Side-chain changes in a minibinder against a bacterial CGGC domain-containing protein

The binder covered a mostly helical surface of a bacterial CGGC domain-containing protein. One part of this surface comprised a short loop and an arginine-rich helix, and the other a neighbouring helical stretch with several nonpolar side chains. The binder, a 71-residue minibinder, faced it mainly with its third and fourth helices. All structures and outcomes here came from prediction, and no affinity was measured.

Target sequence: MVKVGIIRCQQTEDTCPGTSCFVARDHGAAHFQPLGETSVVGFVSCGGCSGRRAVQRAQLLARKGAEVIMLSTCMVRGSYGGTMTCPYIGPMREAIERVTGLPIVNGTH

Starting binder sequence: GPAEDARRIERAARQIVAHVEETGRFSVRDFDQAVDDNGVPDAVREQARDRVGDALDERFGPLAFYRLLLQ

Here is the predicted structure of the unmutated complex.
Amino acid sequence: MVKVGIIRCQQTEDTCPGTSCFVARDHGAAHFQPLGETSVVGFVSCGGCSGRRAVQRAQLLARKGAEVIMLSTCMVRGSYGGTMTCPYIGPMREAIERVTGLPIVNGTH
Amino acid sequence: GPAEDARRIERAARQIVAHVEETGRFSVRDFDQAVDDNGVPDAVREQARDRVGDALDERFGPLAFYRLLLQ
Repeated sequence: MVKVGIIRCQQTEDTCPGTSCFVARDHGAAHFQPLGETSVVGFVSCGGCSGRRAVQRAQLLARKGAEVIMLSTCMVRGSYGGTMTCPYIGPMREAIERVTGLPIVNGTH
Repeated sequence: GPAEDARRIERAARQIVAHVEETGRFSVRDFDQAVDDNGVPDAVREQARDRVGDALDERFGPLAFYRLLLQ
């Protein structure tokens, strides 16, 4: 069973409470499919643009037992129905990988 | 209180900028050291990270926080 930490976009919290991320997890679908059975150890926002707080939050998820960091689809591809990718996703992903040493999954659903 | 916390955060940010001016490097350890040196409470640590990131970007250009951290 793979322990996952999920980081989502803070900008979309007013319109998306994370439902599709948890539906995908519950069904082992989309980006959860290759992971097999998973347990979510935490679900946090990036903390605001440009995602500097997400680096620290990823370290916390790792300390809480996360084996994989998943960047939600709202960060990677834009919000539900949206078309705009987080402009900071590239450096944020690299920084999280660097400081945690964990594999990064680029999306949830 | 809040005004004192803001002053501590500003001192930590200046310390980090000076460190980067001297060494060309920035790490998570440098951030931790600066907030500890200046007595920044844990309760406002994320605010300190934001201010430090802004200070680095102001001094060294856009996205300097990431560029320096990742070099």

Each step altered the binder and was compared with the working design, the best variant up to that point.

Step 1 changed arginine 49 to threonine in helix 3, where the arginine had packed against target Arg52 and Gln56 and hydrogen-bonded to Gln56. Computed binding went up sharply, and the variant became the working design. Threonine kept the Arg52 contact and the hydrogen bond, although binder Tyr66 stopped packing against Arg52. Removing a positive charge beside the target's arginines probably relieved repulsion.

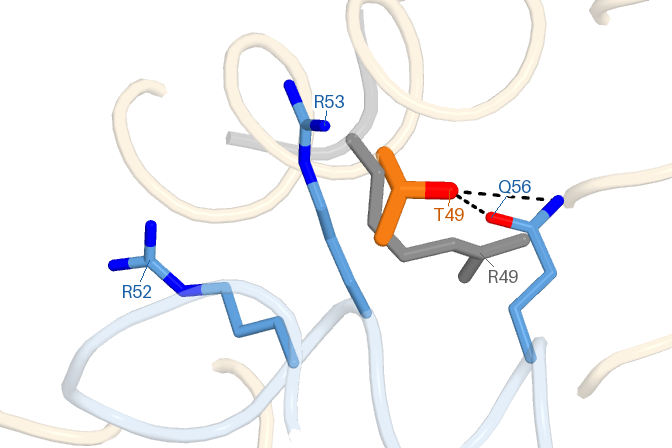
Arginine 49 to threonine near target Arg52, Arg53 and Gln56, with the old side chain in gray, the new one in orange and target residues in blue. Only one of the repeated predictions is pictured each time, with dashes for its possible hydrogen bonds; the description keeps to bonds found in a majority of the models.

Step 2 changed glutamine 71 to methionine at the binder's C-terminus, which had only grazed target Arg98. The change was predicted to be neutral and was not kept. Methionine gained a backbone hydrogen bond to Arg98, but this peripheral side chain seemed to matter little.

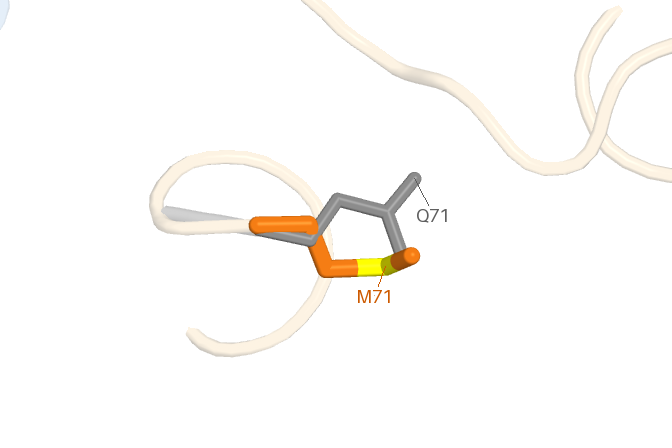
Glutamine 71 to methionine, with no target residue near enough to be drawn.

In step 3, aspartate 57 to valine replaced a helix 3 residue that formed a salt bridge with target Arg52. The variant was a far poorer predicted binder and was dropped. It could not be placed reliably on the target, which suggested that Arg52 needed a negative partner here.

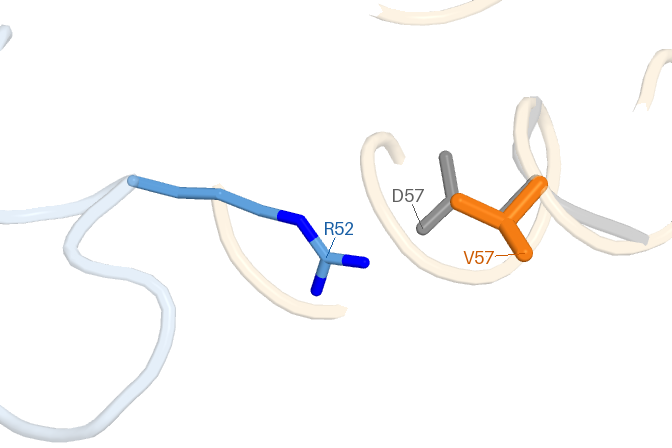
Aspartate 57 to valine, overlaid on the earlier design's pose beside target Arg52.

Step 4 changed leucine 69 to phenylalanine in helix 4. The leucine had lain at the fringe of target Val55, Ala95, Arg98 and Val99. The variant ranked lower and was set aside. The ring packed against Ala95, Arg98 and Val99, but binder Leu70 lost its packing against Arg98, so the extra bulk may have disturbed its neighbour.

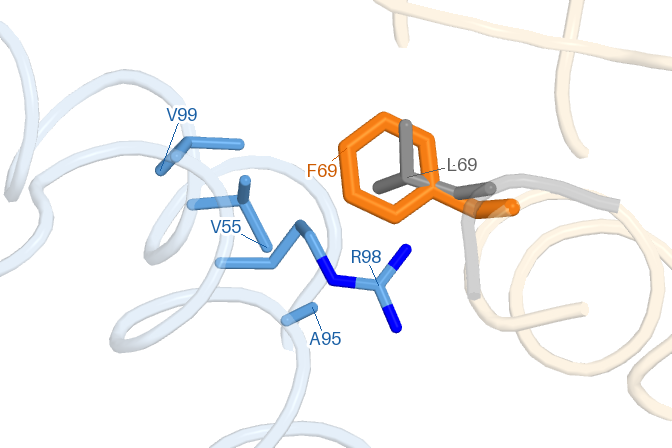
Leucine 69 to phenylalanine among target Val55, Ala95, Arg98 and Val99.

Step 5 combined arginine 45 to serine with tyrosine 66 to phenylalanine. In helix 3, the arginine had rested against target Gln56. In helix 4, the tyrosine had hydrogen-bonded to the backbone of target Ser50, Gly51 and Arg52 and packed against Ser50, Pro91, Met92 and Ala95. The pair came out ahead in the prediction, and both changes entered the working design. Serine hydrogen-bonded to Gln56, and the backbone of binder Gly53 to Arg52. Phenylalanine gave up the tyrosine's hydrogen bonds but extended its packing to Gly51 and Arg52. Less positive charge or closer packing could have helped, and this step could not separate them.

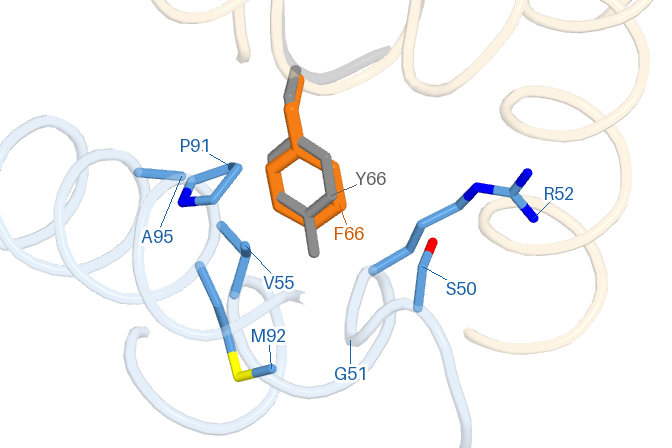
Tyrosine 66 to phenylalanine between target Ser50, Gly51 and Arg52 and target Pro91, Met92 and Ala95.

Step 6 changed leucine 69 to histidine, at a position then in light contact with target Ala95, Arg98 and Val99. Computed binding went down steeply, and leucine stayed. Histidine touched Val99 and made a backbone hydrogen bond to Arg98; binder Phe65 reached target Val55, while binder Leu70 left Ala95. A polar ring was probably ill suited to this largely nonpolar patch.

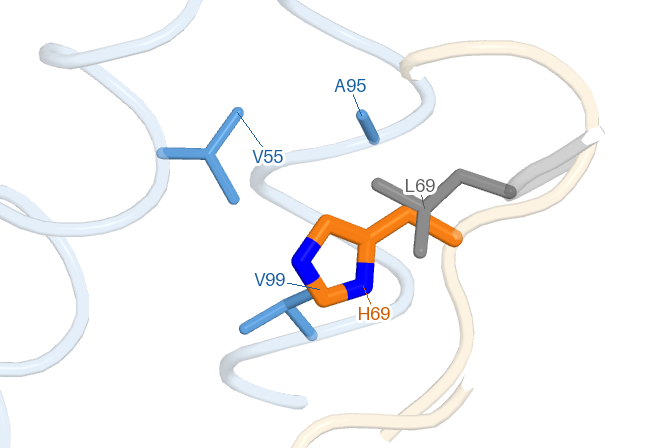
Leucine 69 to histidine near target Val55, Ala95 and Val99.

Step 7 paired glycine 53 to glutamate in helix 3 with leucine 69 to tryptophan. The glycine backbone had hydrogen-bonded to target Arg52, and the leucine had skirted target Ala95, Arg98 and Val99. The variant ranked far lower and was discarded. No dependable complex was predicted. Either larger side chain could have crowded the interface, although the tryptophan fitted the earlier pattern of rings faring poorly at position 69.

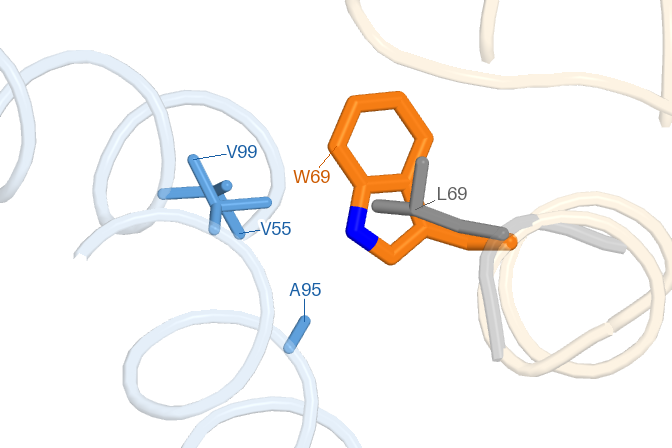
Leucine 69 to tryptophan, overlaid on the earlier design's pose near target Val55, Ala95 and Val99.

Step 8 made two changes in helix 4, phenylalanine 66 to histidine and leucine 70 to isoleucine. The phenylalanine had spanned target Ser50 to Arg52, Pro91, Met92 and Ala95. The leucine had packed against target Glu94, Ala95 and Arg98, with a backbone hydrogen bond to Arg98. The pair was predicted to be deleterious and was not retained. Histidine kept most of the packing and hydrogen-bonded to Ser50 and Arg98, whereas isoleucine only brushed Arg98 and Val99. Binder Leu63 and Leu69 gained target contacts, apparently without compensating. Either the polar ring or the lost leucine packing could have been responsible.

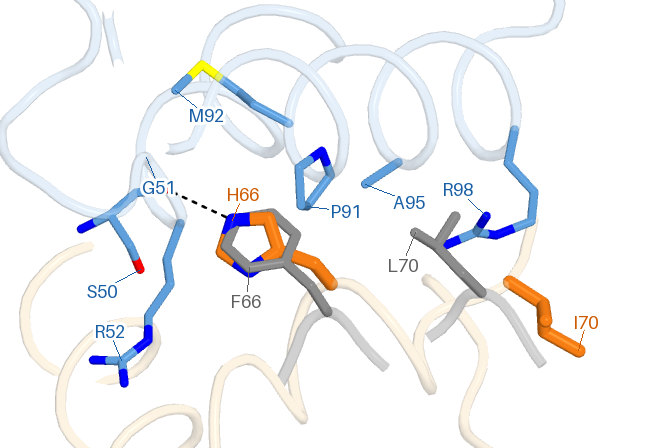
Phenylalanine 66 to histidine and leucine 70 to isoleucine, with target Ser50 to Arg52, Pro91, Met92, Ala95 and Arg98.

Step 9 changed leucine 70 to valine alone, again replacing the residue that lay against target Glu94, Ala95 and Arg98. This was a poorer predicted binder, so leucine remained. Valine hardly reached Arg98 and Val99, while the backbones of binder Phe66 and Leu69 took up hydrogen bonding to Arg98. A shorter side chain, branched near the backbone, seemed unable to reproduce leucine's fit.

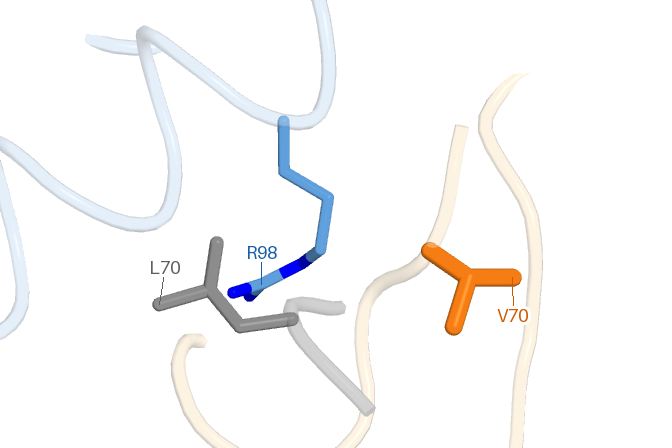
Leucine 70 to valine near target Arg98, with the old binder overlaid on the new pose.

Step 10 combined glutamate 46 to serine with threonine 49 to serine in helix 3. The glutamate had packed and formed salt bridges with target Arg53 and Arg57, and the threonine had contacted target Arg52 and Gln56. The variant came out far behind in the prediction and was dropped. Its position on the target was uncertain. Loss of the salt bridges was a plausible cause, but the threonine's methyl group had gone too.

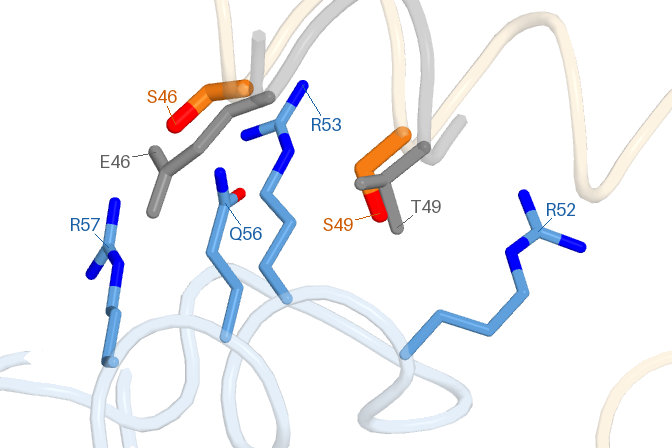
Glutamate 46 to serine and threonine 49 to serine, facing target Arg52, Arg53, Gln56 and Arg57.

In step 11, phenylalanine 65 to methionine replaced a helix 4 ring that lay against target Arg52. Computed binding went down, and the working design stood. Methionine still touched Arg52, but binder Phe66 no longer did. A flat aromatic ring may have supported the arginine better than a flexible chain.

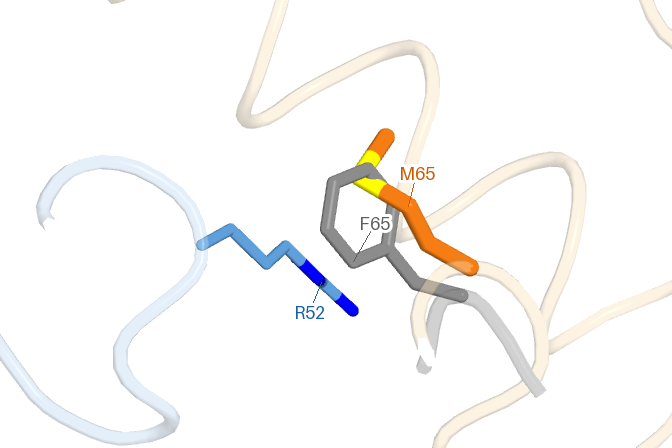
Phenylalanine 65 to methionine beside target Arg52.

Step 12 paired serine 45 to arginine with glutamine 47 to arginine in helix 3. The serine had hydrogen-bonded to target Gln56, and the glutamine had been at the edge of target Arg53. The variant ranked lower and was not adopted. Both new arginines made only marginal contact, and the serine's hydrogen bond disappeared, although binder Thr49 gained packing against Gln56. Added positive charge was probably unfavorable near this basic helix.

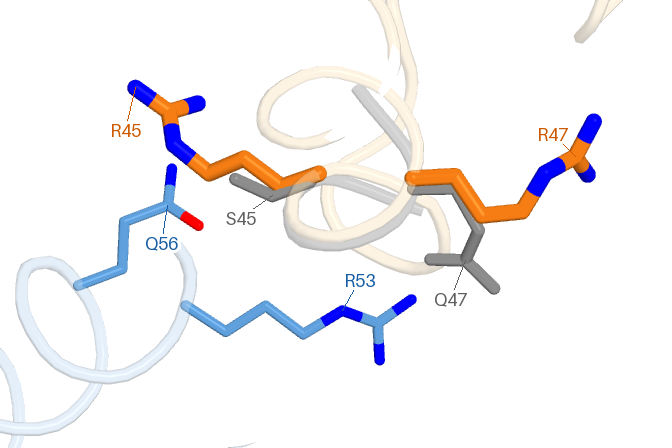
Serine 45 to arginine and glutamine 47 to arginine near target Arg53 and Gln56.

Step 13 combined glutamate 46 to serine with threonine 49 to glutamate, replacing the partners of target Arg53 and Arg57 and of target Arg52 and Gln56, respectively. The pair was predicted to be strongly deleterious and was discarded. No reliable binding arrangement emerged. Net charge was preserved, so either the acid had to sit at position 46 or glutamate fitted poorly at 49.

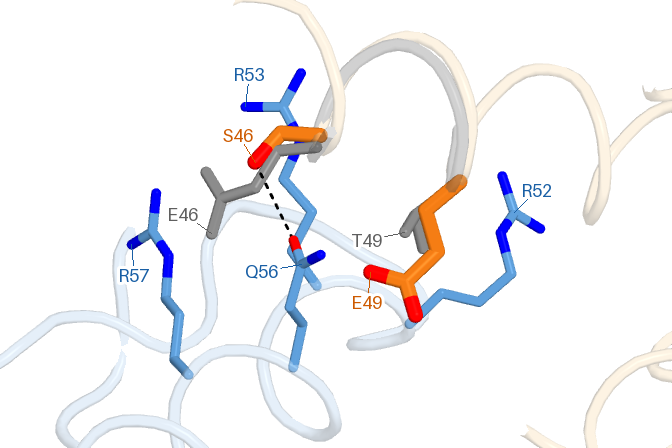
Glutamate 46 to serine and threonine 49 to glutamate, facing target Arg52, Arg53, Gln56 and Arg57.

Step 14 changed only glutamate 46 to arginine, reversing the charge that had paired with target Arg53 and Arg57. The result was a much poorer predicted binder, and glutamate was retained. The complex again could not be modelled with confidence. Repulsion was likely, and every variant lacking this glutamate had fared similarly, pointing to its salt bridges as an anchor.

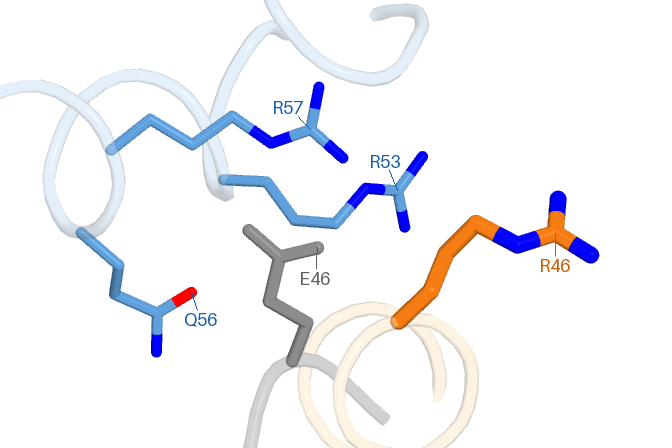
Glutamate 46 to arginine near target Arg53, Gln56 and Arg57.

Step 15 changed leucine 70 to phenylalanine, at the site bounded by target Glu94, Ala95 and Arg98. The variant came out behind in the prediction and was left aside. The ring scarcely met Arg98, and binder Phe66 and Leu69 gained the same contacts as with valine. Since smaller and larger replacements both lost the packing, shape appeared to matter more than hydrophobicity alone.

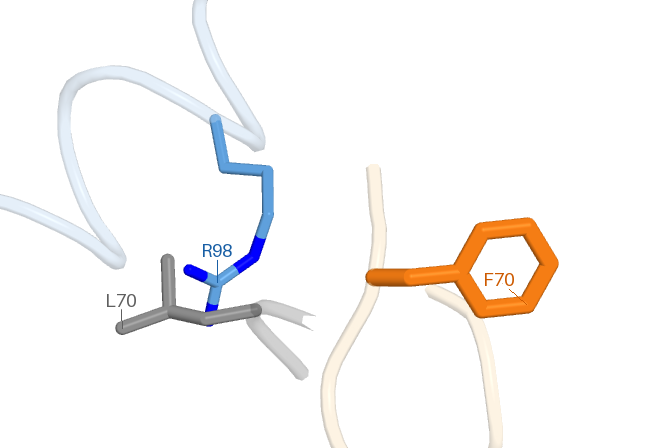
Leucine 70 to phenylalanine near target Arg98, with the old binder overlaid on the new pose.

In step 16, phenylalanine 66 to tyrosine restored the original ring between the target's Ser50 to Arg52 segment and its Pro91, Met92 and Ala95. Computed binding was essentially unchanged, and phenylalanine stayed. Tyrosine regained its hydrogen bonds to the target backbone but stopped packing against Gly51 and Arg52, and binder Leu69 touched target Val99. The two rings thus seemed interchangeable, implying that the gain in step 5 came mainly from serine 45.

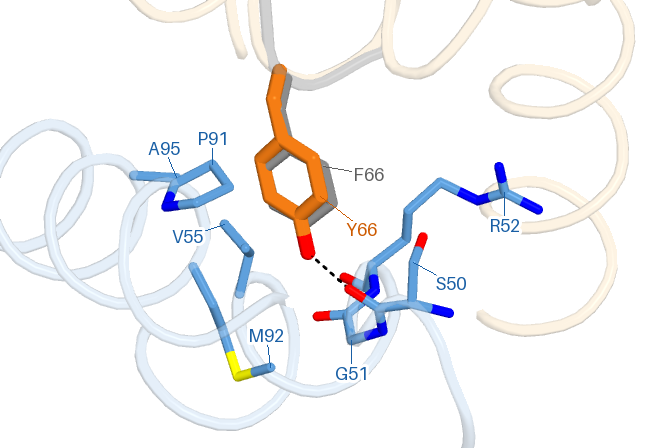
Phenylalanine 66 to tyrosine among target Ser50 to Arg52, Val55, Pro91, Met92 and Ala95.

Step 17 changed aspartate 50 to tyrosine in helix 3. The aspartate had formed a salt bridge with target Arg53 and a backbone hydrogen bond to target Arg52. The variant ranked much lower and was dropped. It had no well-defined placement on the target, probably because a charge pair was lost, a bulky ring was introduced, or both.

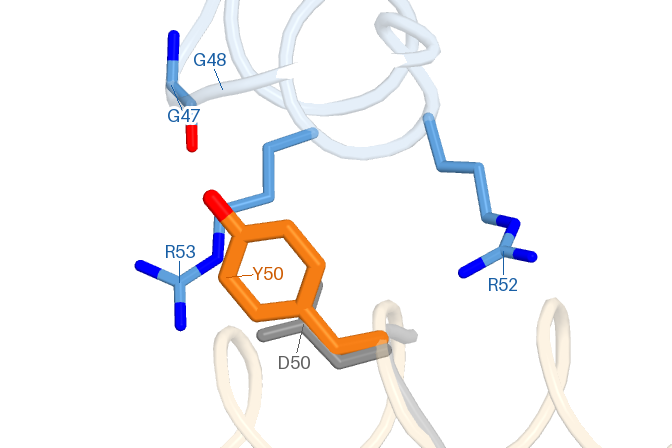
Aspartate 50 to tyrosine, overlaid on the earlier design's pose near target Gly47, Gly48, Arg52 and Arg53.

Step 18 changed valine 28 to methionine in helix 2, where the valine had touched only target Val99. The change was predicted to be beneficial and joined the working design. Methionine kept that contact and also reached target Val55 and Gln59. Its longer, flexible side chain apparently filled space that valine had left open.

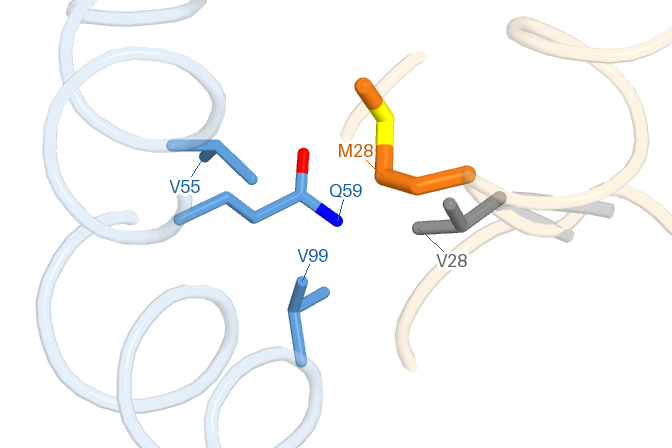
Valine 28 to methionine against target Val55, Gln59 and Val99.

The best design overall carried valine 28 to methionine, arginine 45 to serine, arginine 49 to threonine and tyrosine 66 to phenylalanine. It was a far better predicted binder than the starting design, and its interface was modelled with confidence.

Final binder sequence: GPAEDARRIERAARQIVAHVEETGRFSMRDFDQAVDDNGVPDAVSEQATDRVGDALDERFGPLAFFRLLLQ

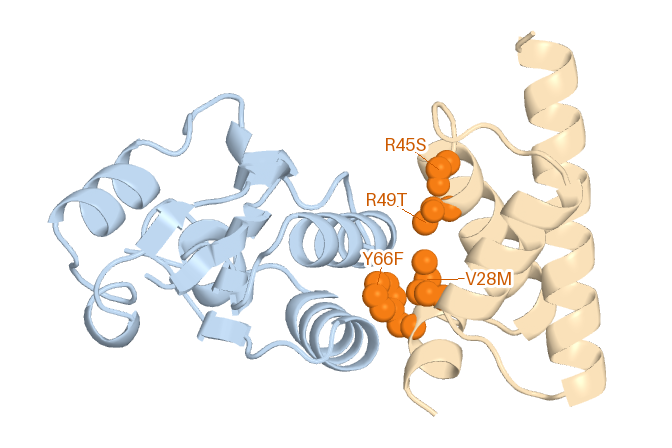
The whole final complex, with the target in pale blue, the binder in pale orange and side chains that differ from the start as orange spheres.

The predictions favored an acidic helix 3 opposite the target's arginines: binder Glu46 against Arg53 and Arg57, Asp50 against Arg53, and Asp57 against Arg52, which also paired with the untested Asp54. At binder positions 45 and 49, they favored small, uncharged hydrogen-bonding residues facing target Gln56. The remaining interface called for well-fitted, largely nonpolar side chains: phenylalanine at 65 against target Arg52, phenylalanine or tyrosine at 66 between the target loop and Pro91, Met92 and Ala95, leucine at 69 and 70, and methionine at 28 reaching target Val55, Gln59 and Val99. The predictions disfavored removing the tested acids, adding positive charge to helix 3, placing rings at 69, and reshaping the leucine at 70.